User: The target is a TetR family transcriptional regulator: MAEERTPEVARATERVVSTPGADLRPAQRARYMRIIGTAKELATEGGYEAVQMRAVADRSGVALGTVYRYFPSKNHLLVVALVLEFEAARRRFADVELPGETPHDRLMVVFRASVEHLEDKPRLYDALVRATMFADASSAPELDHLGNVLTELFARAAGIDTVTEEVLNAVHIIADVWMSALVSWAAGRQGTREVLAHTDTAVTLVFDRLERLQRAS

The starting design is a 91-residue minibinder: GMTPEEEKEERHIQRLLRLNRRQAKSLRFVEANGDPDDPADRAMKARLQRELSSVLNLIMFGSVDGNEELFEQMEADVAGDEVYNAAVEAQ

This is the structural model for those sequences.
Amino acid sequence: MAEERTPEVARATERVVSTPGADLRPAQRARYMRIIGTAKELATEGGYEAVQMRAVADRSGVALGTVYRYFPSKNHLLVVALVLEFEAARRRFADVELPGETPHDRLMVVFRASVEHLEDKPRLYDALVRATMFADASSAPELDHLGNVLTELFARAAGIDTVTEEVLNAVHIIADVWMSALVSWAAGRQGTREVLAHTDTAVTLVFDRLERLQRAS
Amino acid sequence: GMTPEEEKEERHIQRLLRLNRRQAKSLRFVEANGDPDDPADRAMKARLQRELSSVLNLIMFGSVDGNEELFEQMEADVAGDEVYNAAVEAQ
């Protein structure tokens, strides 16, 4: 029998539909965010291997037991950090003016800007991306949420007025390709130039198909 | 209410959004009115594209601190672009 994800994973996904940490009381949320910030500092300085739960506790000033109460593993902690990065980006993006006459061109502006950020902090983003690869089922809700955040961000960037299920599916495919390209980058299999080229091809193919379908209707 | 830190972050983001709008307007002008065979127009377009990408990065991911010199430089650049574009339009 194939090893399948259990109903427990499905239930966990359903239970986490909002921003990580949003339901915490103010003092708890402050500690939660301090832990995340500390993990990002360590990742920026020394990459994935520098992020150890004891090091996070020591630098953040939060007891190790408390850190584990919020984050069962370093991978879960780093996945949450990545989710919050893109949640903030999505929120801030609402009022941005993008150049570009087509959805493709506007999306590529966003991907180029994202690559610049990744190049500015490569150890941080190597750690965050690797954590998505190594995360277990306990992080499935956060990873599903990340997928939704990216899809919404890219749909808004494309500037499509009428967002149908077909458009959302198309943009979700683009988000999947983007994440896969980042995994290849983190694994050292391609550089950021190749990430952009691969993503450009995916966006072109997806929107060429979408345009043909809409003209036929 | 927002904390003082949240208020500072909001002012920072609004400054970047204003810069983004000015850059986008200038880039559209150069795309519509520039000579693609003129090295000066190509350089202006390339710089605007690069700086717009940097501003977008800062809007999406940047922190409030550590970037003031960069902001001032990009604000000065787009102000110069606006003067240049106005002169071109008047001809």
């Amino acid at each position: 029998m194939a090893e399948e994800r259990t109903p427990e994973v499905a239930r966990a996904t359903e239970r986490v539909v909002s921003t990580p940490g949003a339901d915490l009381r103010p003092a708890q949320r402050a500690r939660y965010m301090r832990i995340i910030g500390t993990a990002k500092e360590l990742a920026t300085e020394g990459g994935y291997e520098a992020v150890q739960m004891r090091a996070v506790a020591d630098r953040s000033g939060v007891a190790l037991g408390t850190v584990y109460r919020y984050f069962p593993s370093k991978n879960h902690l780093l996945v949450v950090a990545l989710v919050l990065e893109f949640e903030a980006a999505r929120r801030r993006f609402a009022d941005v003016e993008l150049p570009g006459e087509t959805p493709h061109d506007r999306l590529m502006v966003v991907f180029r800007a994202s690559v610049e950020h990744l190049e500015d902090k490569p150890r941080l983003y190597d750690a965050l991306v690797r954590a998505t690869m190594f995360a277990d089922a306990s992080s499935a809700p956060e990873l599903d949420h990340l997928g939704n955040v990216l899809t919404e961000l890219f749909a808004r960037a494309a500037g499509i007025d009428t967002v149908t299920e077909e458009v959302l599916n198309a943009v979700h495919i683009i988000a999947d390709v983007w994440m896969s390209a980042l995994v290849s980058w983190a694994a050292g299999r391609q550089g950021t130039r190749e990430v952009l080229a691969h993503t450009d091809t995916a966006v072109t193919l997806v929107f060429d198909r979408l345009e043909r379908l809409q003209r036929a209707s | 209410g927002m904390t003082p830190e949240e208020e500072k972050e909001e002012r920072h983001i609004q400054r970047l959004l204003r810069l983004n709008r000015r850059q986008a307007k200038s880039l559209r002008f150069v795309e519509a009115n520039g000579d693609p065979d003129d090295p000066a127009d190509r350089a202006m377009k390339a710089r605007l594209q690069r700086e717009l990408s940097s501003v977008l990065n800062l809007i999406m991911f940047g922190s409030v601190d550590g970037n003031e010199e960069l902001f001032e430089q990009m604000e000065a650049d787009v102000a110069g672009d606006e003067v240049y574009n106005a002169a071109v339009e008047a001809q």

How does it sit on the target?

Expert: All structures and binding changes here are computed, and none is confirmed by measurement. Binder helix 1 follows a target loop, with L17 against D95 and V96, N20 hydrogen-bonded to the backbone of E97, and R28 salt-bridged to E97. Binder E9 and I13 meet target R92. From helix 2, binder L56, M60 and F61 cover a hydrophobic patch that includes target F86, F93 and V110, while binder S53 and N57 hydrogen-bond to target E116 and H117, respectively.

User: Each round edits the best design so far, the parent sequence. Does the binder bind better with N20R?

Expert: No, it is predicted to bind far worse. Binder N20 lies against target E97 and bonds to its backbone, whereas the arginine variant cannot be placed reliably. A short amide may fit where a long, charged side chain cannot.

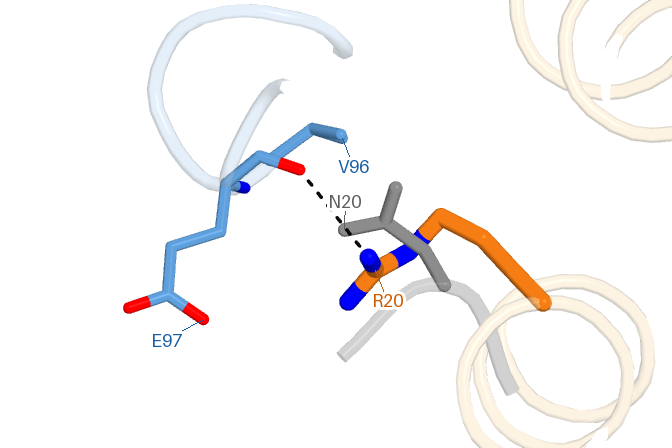
N20R beside target V96 and E97, with the old side chain gray, the new one orange and target residues blue. In every panel, a dashed line is a polar contact in that particular model; the description keeps to bonds found in a majority of the models.

User: Does binding go down after R50Y?

Expert: No, predicted binding goes up, and R50Y enters the parent sequence. Either residue at this helix 2 position only grazes target E116, so local contacts do not explain the gain. Elsewhere, binder N57 gains a hydrogen bond to target D120, and the backbone of binder I59 loses one to target R92.

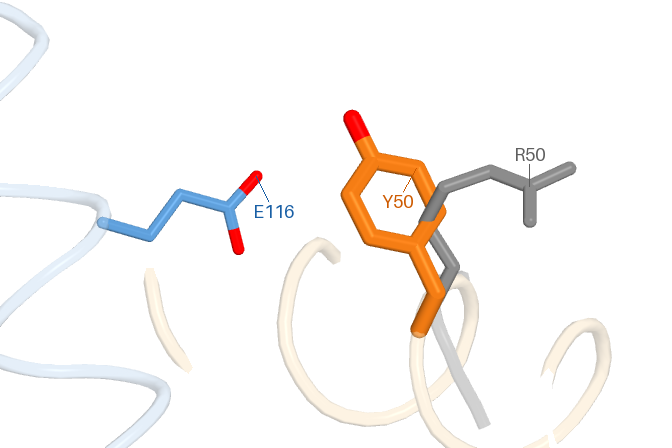
R50Y with target E116.

User: Consider N20V with L56Y. Does the pair raise, lower or preserve binding?

Expert: It lowers predicted binding sharply, leaving no dependable pose. Valine cannot make the side-chain hydrogen bond to target E97. Binder L56 nestles among target F93, V96, V109, V110 and A113, where tyrosine may be too large and polar. Either edit could be responsible.

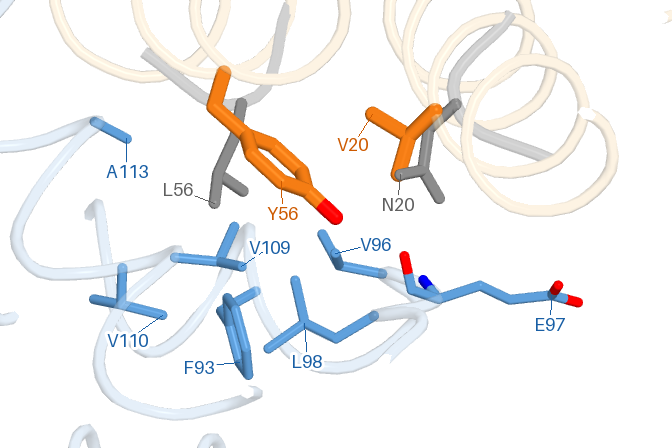
N20V and L56Y laid onto the earlier design's pose, with target F93, V96, E97, V109, V110 and A113.

User: After N20H, how well does this binder bind?

Expert: Much less well than before, the prediction suggests, and its position on the target becomes uncertain. Histidine can form hydrogen bonds, but its ring may be unable to meet the backbone of target E97 as asparagine does.

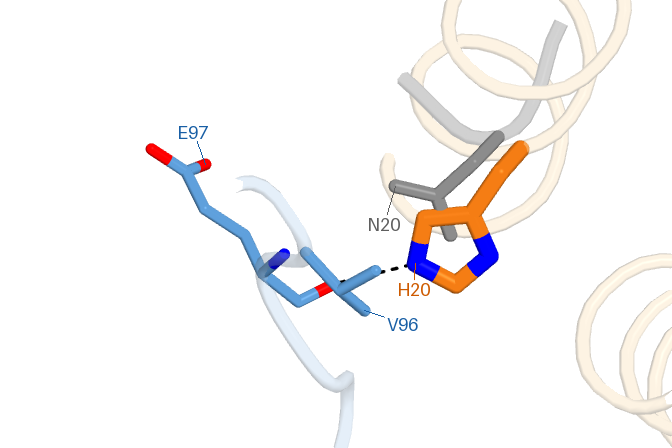
N20H with target V96 and E97.

User: Can I order N20G without worrying about losing binding?

Expert: No, binding is expected to drop steeply, again without a trustworthy pose. Glycine has no side chain to crowd the loop, so the likely costs are the missing contact with target E97 and a more flexible helix 1.

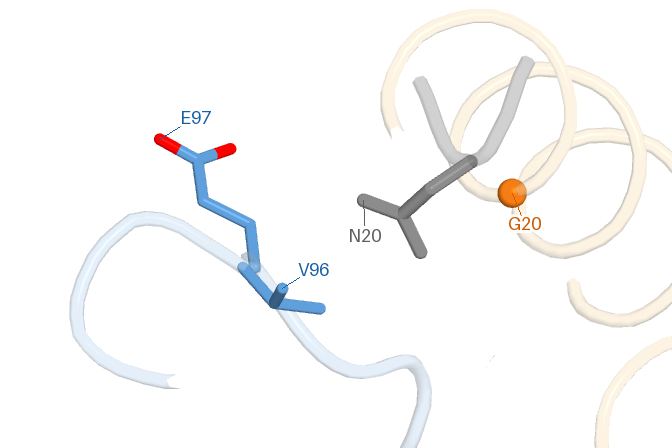
N20G with target V96 and E97.

User: Does the binder do better with N20E and S53Y?

Expert: No, computed binding is far worse. Binder E20 touches target V96 but lacks the bond to the E97 backbone, and binder R28 loses its salt bridge to E97. An acid may be unwelcome beside this acidic loop. Binder Y53 rests on target V109, R112, A113 and E116, which serine only brushes, but its own effect cannot be separated out.

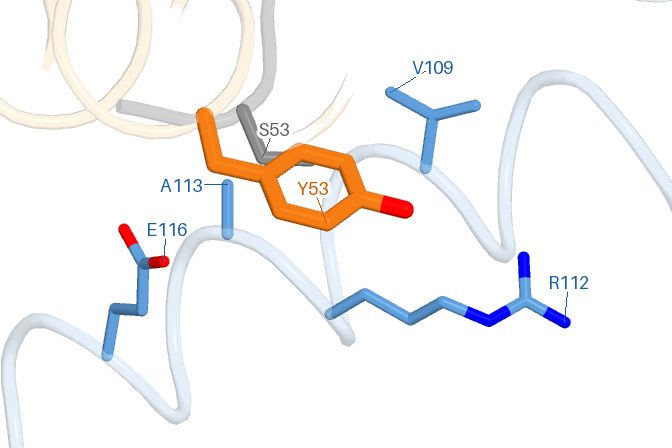
S53Y with target V109, R112, A113 and E116.

User: Does binding fall after A24S?

Expert: Yes, it falls in the prediction. Binder A24, on helix 1, sits just within reach of target E97 and P99, and serine adds a hydrogen bond to the E97 backbone. Binder I59 regains its bond to target R92, while binder N57 loses its bond to target D120. The new hydroxyl's bond may not repay the cost of shedding water.

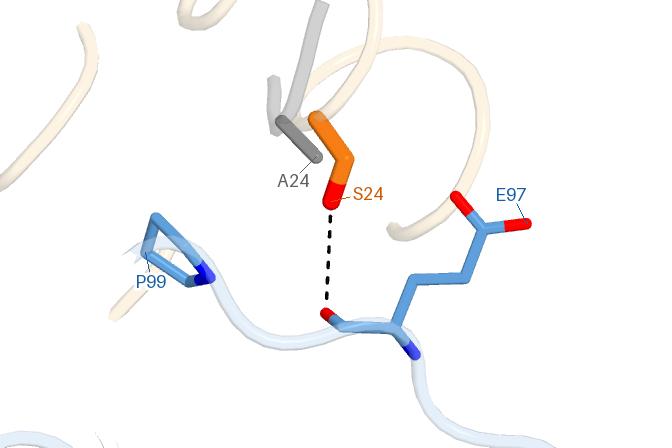
A24S with target E97 and P99.

User: Take R21E with R28P. Is binding raised, lowered or preserved?

Expert: Lowered, as modelled. Both binder arginines contact target E97. E21 puts a like charge beside it, and P28 gives up the salt bridge and touches target P99 instead. Repulsion, the lost charge pair and proline's strain on helix 1 could each contribute.

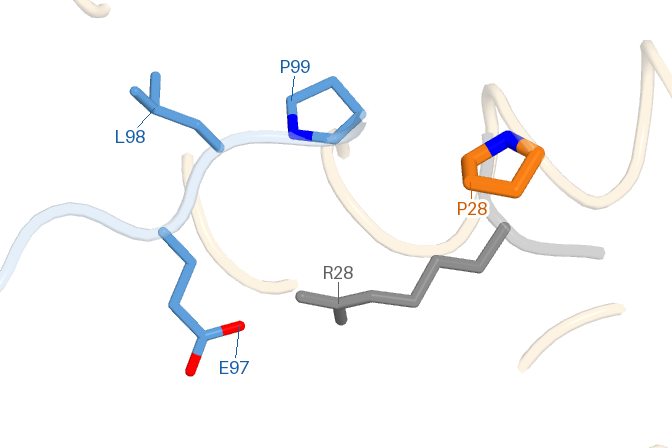
R28P with target E97, L98 and P99.

User: How well does it bind after A24V?

Expert: Probably better than before, by the prediction, so A24V joins the parent sequence. Valine presses against target E97 and L98, where alanine hardly reaches the loop. Given the serine result, this spot seems to prefer a little nonpolar bulk. Meanwhile, binder S53 replaces S54 in bonding to target E116, and binder N57 lets go of target D120.

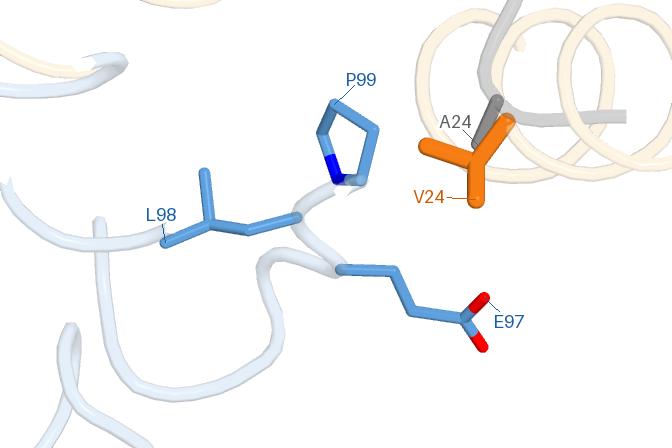
A24V with target E97, L98 and P99.

User: Can I order Y50R with S53V without losing binding?

Expert: Yes, binding is expected to improve, and both edits carry forward. Binder position 53 trades a hydrogen bond to target E116 for packing against R112 and A113. Binder S54 and N57 now bond to E116, and N57 also to target D120. Position 50 returns to arginine, with no lasting contact before or after. That makes valine the plausible contributor, though it is not tested alone.

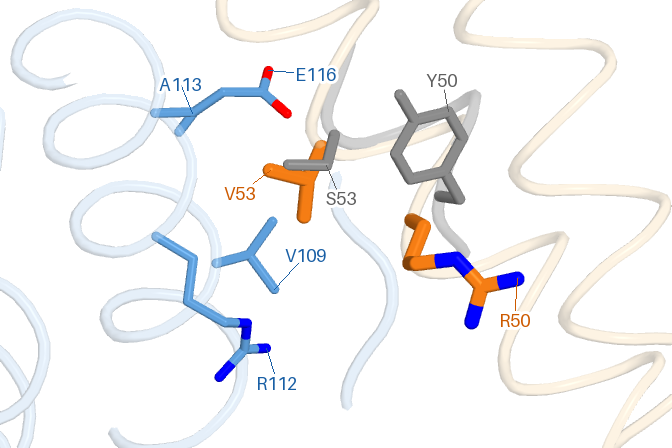
S53V and Y50R with target V109, R112, A113 and E116.

User: Is binding better with L52I?

Expert: Yes, it is predicted to be better, and the parent sequence takes L52I. Both side chains rest on target P99 from helix 2. Isoleucine's different branching may fit the proline ring more snugly, but the contacts show no clear reason.

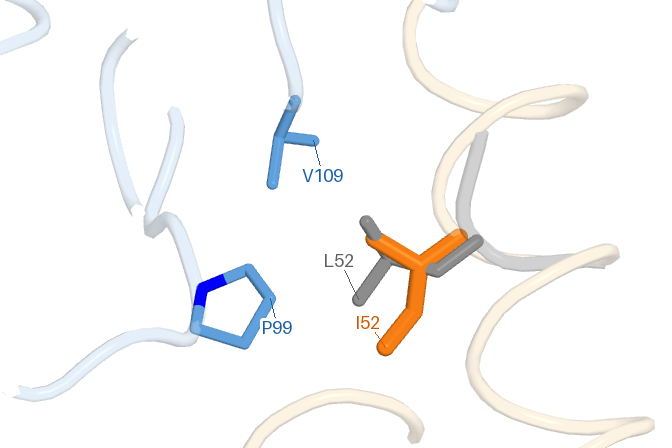
L52I with target P99 and V109.

User: After E9S and S54F, does binding go down?

Expert: Yes, computed binding goes down. Binder S9 cannot keep the salt bridge to target R92, and binder F54 merely skims target E116, to which serine hydrogen-bonds. Binder N57 also loses its bonds to target E116 and D120. Polar contacts vanish at both sites, so neither edit can take the blame alone.

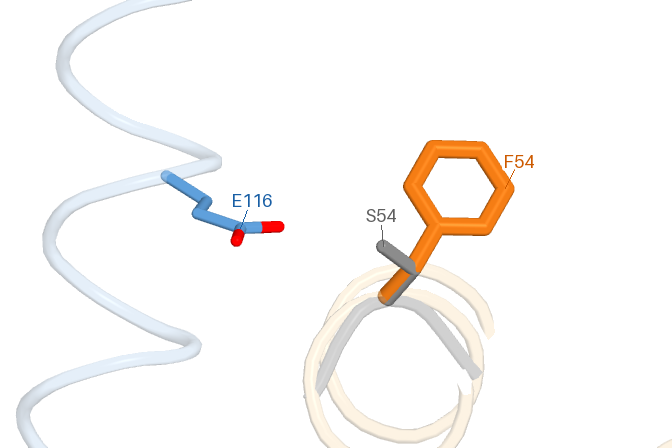
S54F with target E116.

User: Consider N20Y with V53N. Do they raise, lower or preserve binding?

Expert: They lower it greatly in the prediction, and no reliable complex emerges. Tyrosine removes the amide that bonds to target E97, and asparagine puts a polar group where valine meets target R112 and A113. The result resembles the other N20 replacements, although V53N may add to it.

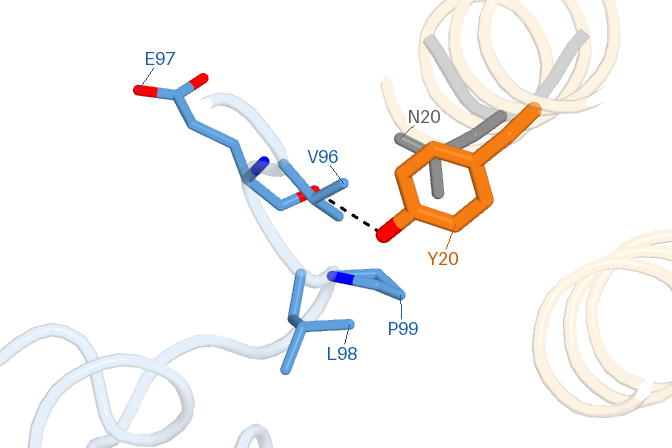
N20Y with target V96, E97, L98 and P99.

User: How well does the binder bind after N57H?

Expert: About as well as before, the prediction says, so the parent sequence keeps N57. Asparagine hydrogen-bonds to target E116 and D120. Histidine instead bonds to target H117 and lies against A113, E116, H117 and D120. Broader packing may offset the lost bonds.

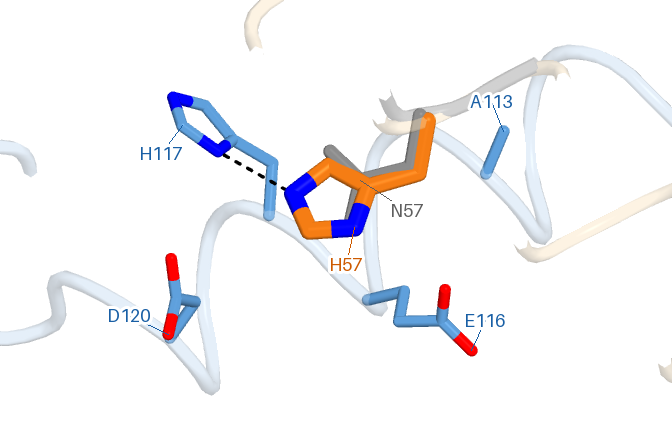
N57H with target A113, E116, H117 and D120.

User: Can I order I13H with F71I and keep binding?

Expert: Yes, predicted binding improves, and both edits are kept. Binder H13 leans on target R92 as isoleucine does, while position 71, on helix 3, makes no persistent target contact with either residue. Binder E9 loses its salt bridge to R92. These contacts neither explain the gain nor assign it to one edit.

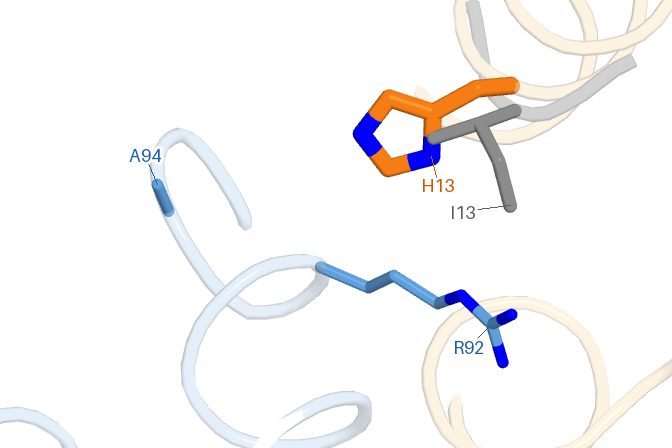
I13H with target R92 and A94.

User: Which design is best overall?

Expert: The one carrying I13H, A24V, L52I, S53V and F71I, which is predicted to bind far better than the start and has a confidently modelled interface: GMTPEEEKEERHHQRLLRLNRRQVKSLRFVEANGDPDDPADRAMKARLQREIVSVLNLIMFGSVDGNEELIEQMEADVAGDEVYNAAVEAQ

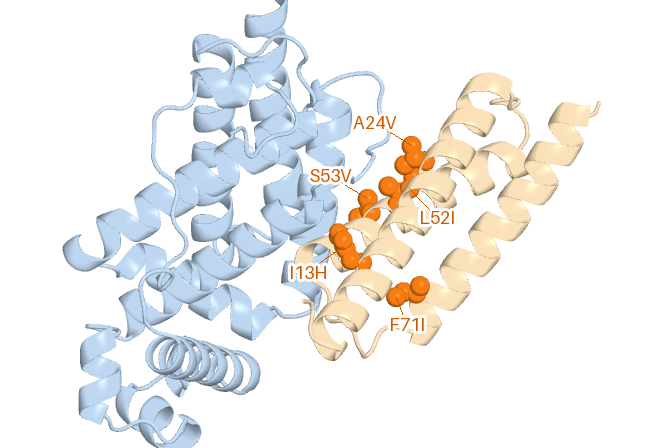
The final complex, with the target pale blue, the binder pale orange and side chains that differ from the start as orange spheres.

User: What does this target want from a binder?

Expert: Along the target loop, the predictions most clearly favor asparagine at binder position 20, bonded to the backbone of target E97. Every variant replacing it fares far worse. Nearby, they favor valine over alanine or serine at 24 and isoleucine over leucine at 52, against target P99. Binder R21 and R28 appear to suit the charge of E97.

On the target's helices, the favored designs keep binder L56, M60 and F61 on the hydrophobic patch, though none is varied alone. They place valine at 53 against target R112 and A113, with serine at 54 and asparagine or histidine at 57 facing the polar edge around target E116 and D120.

The predictions argue against replacing binder N20 or putting serine at 24. Less certainly, because these edits come in pairs, they disfavor acids near target E97, proline in helix 1, and aromatic rings at binder positions 54 and 56.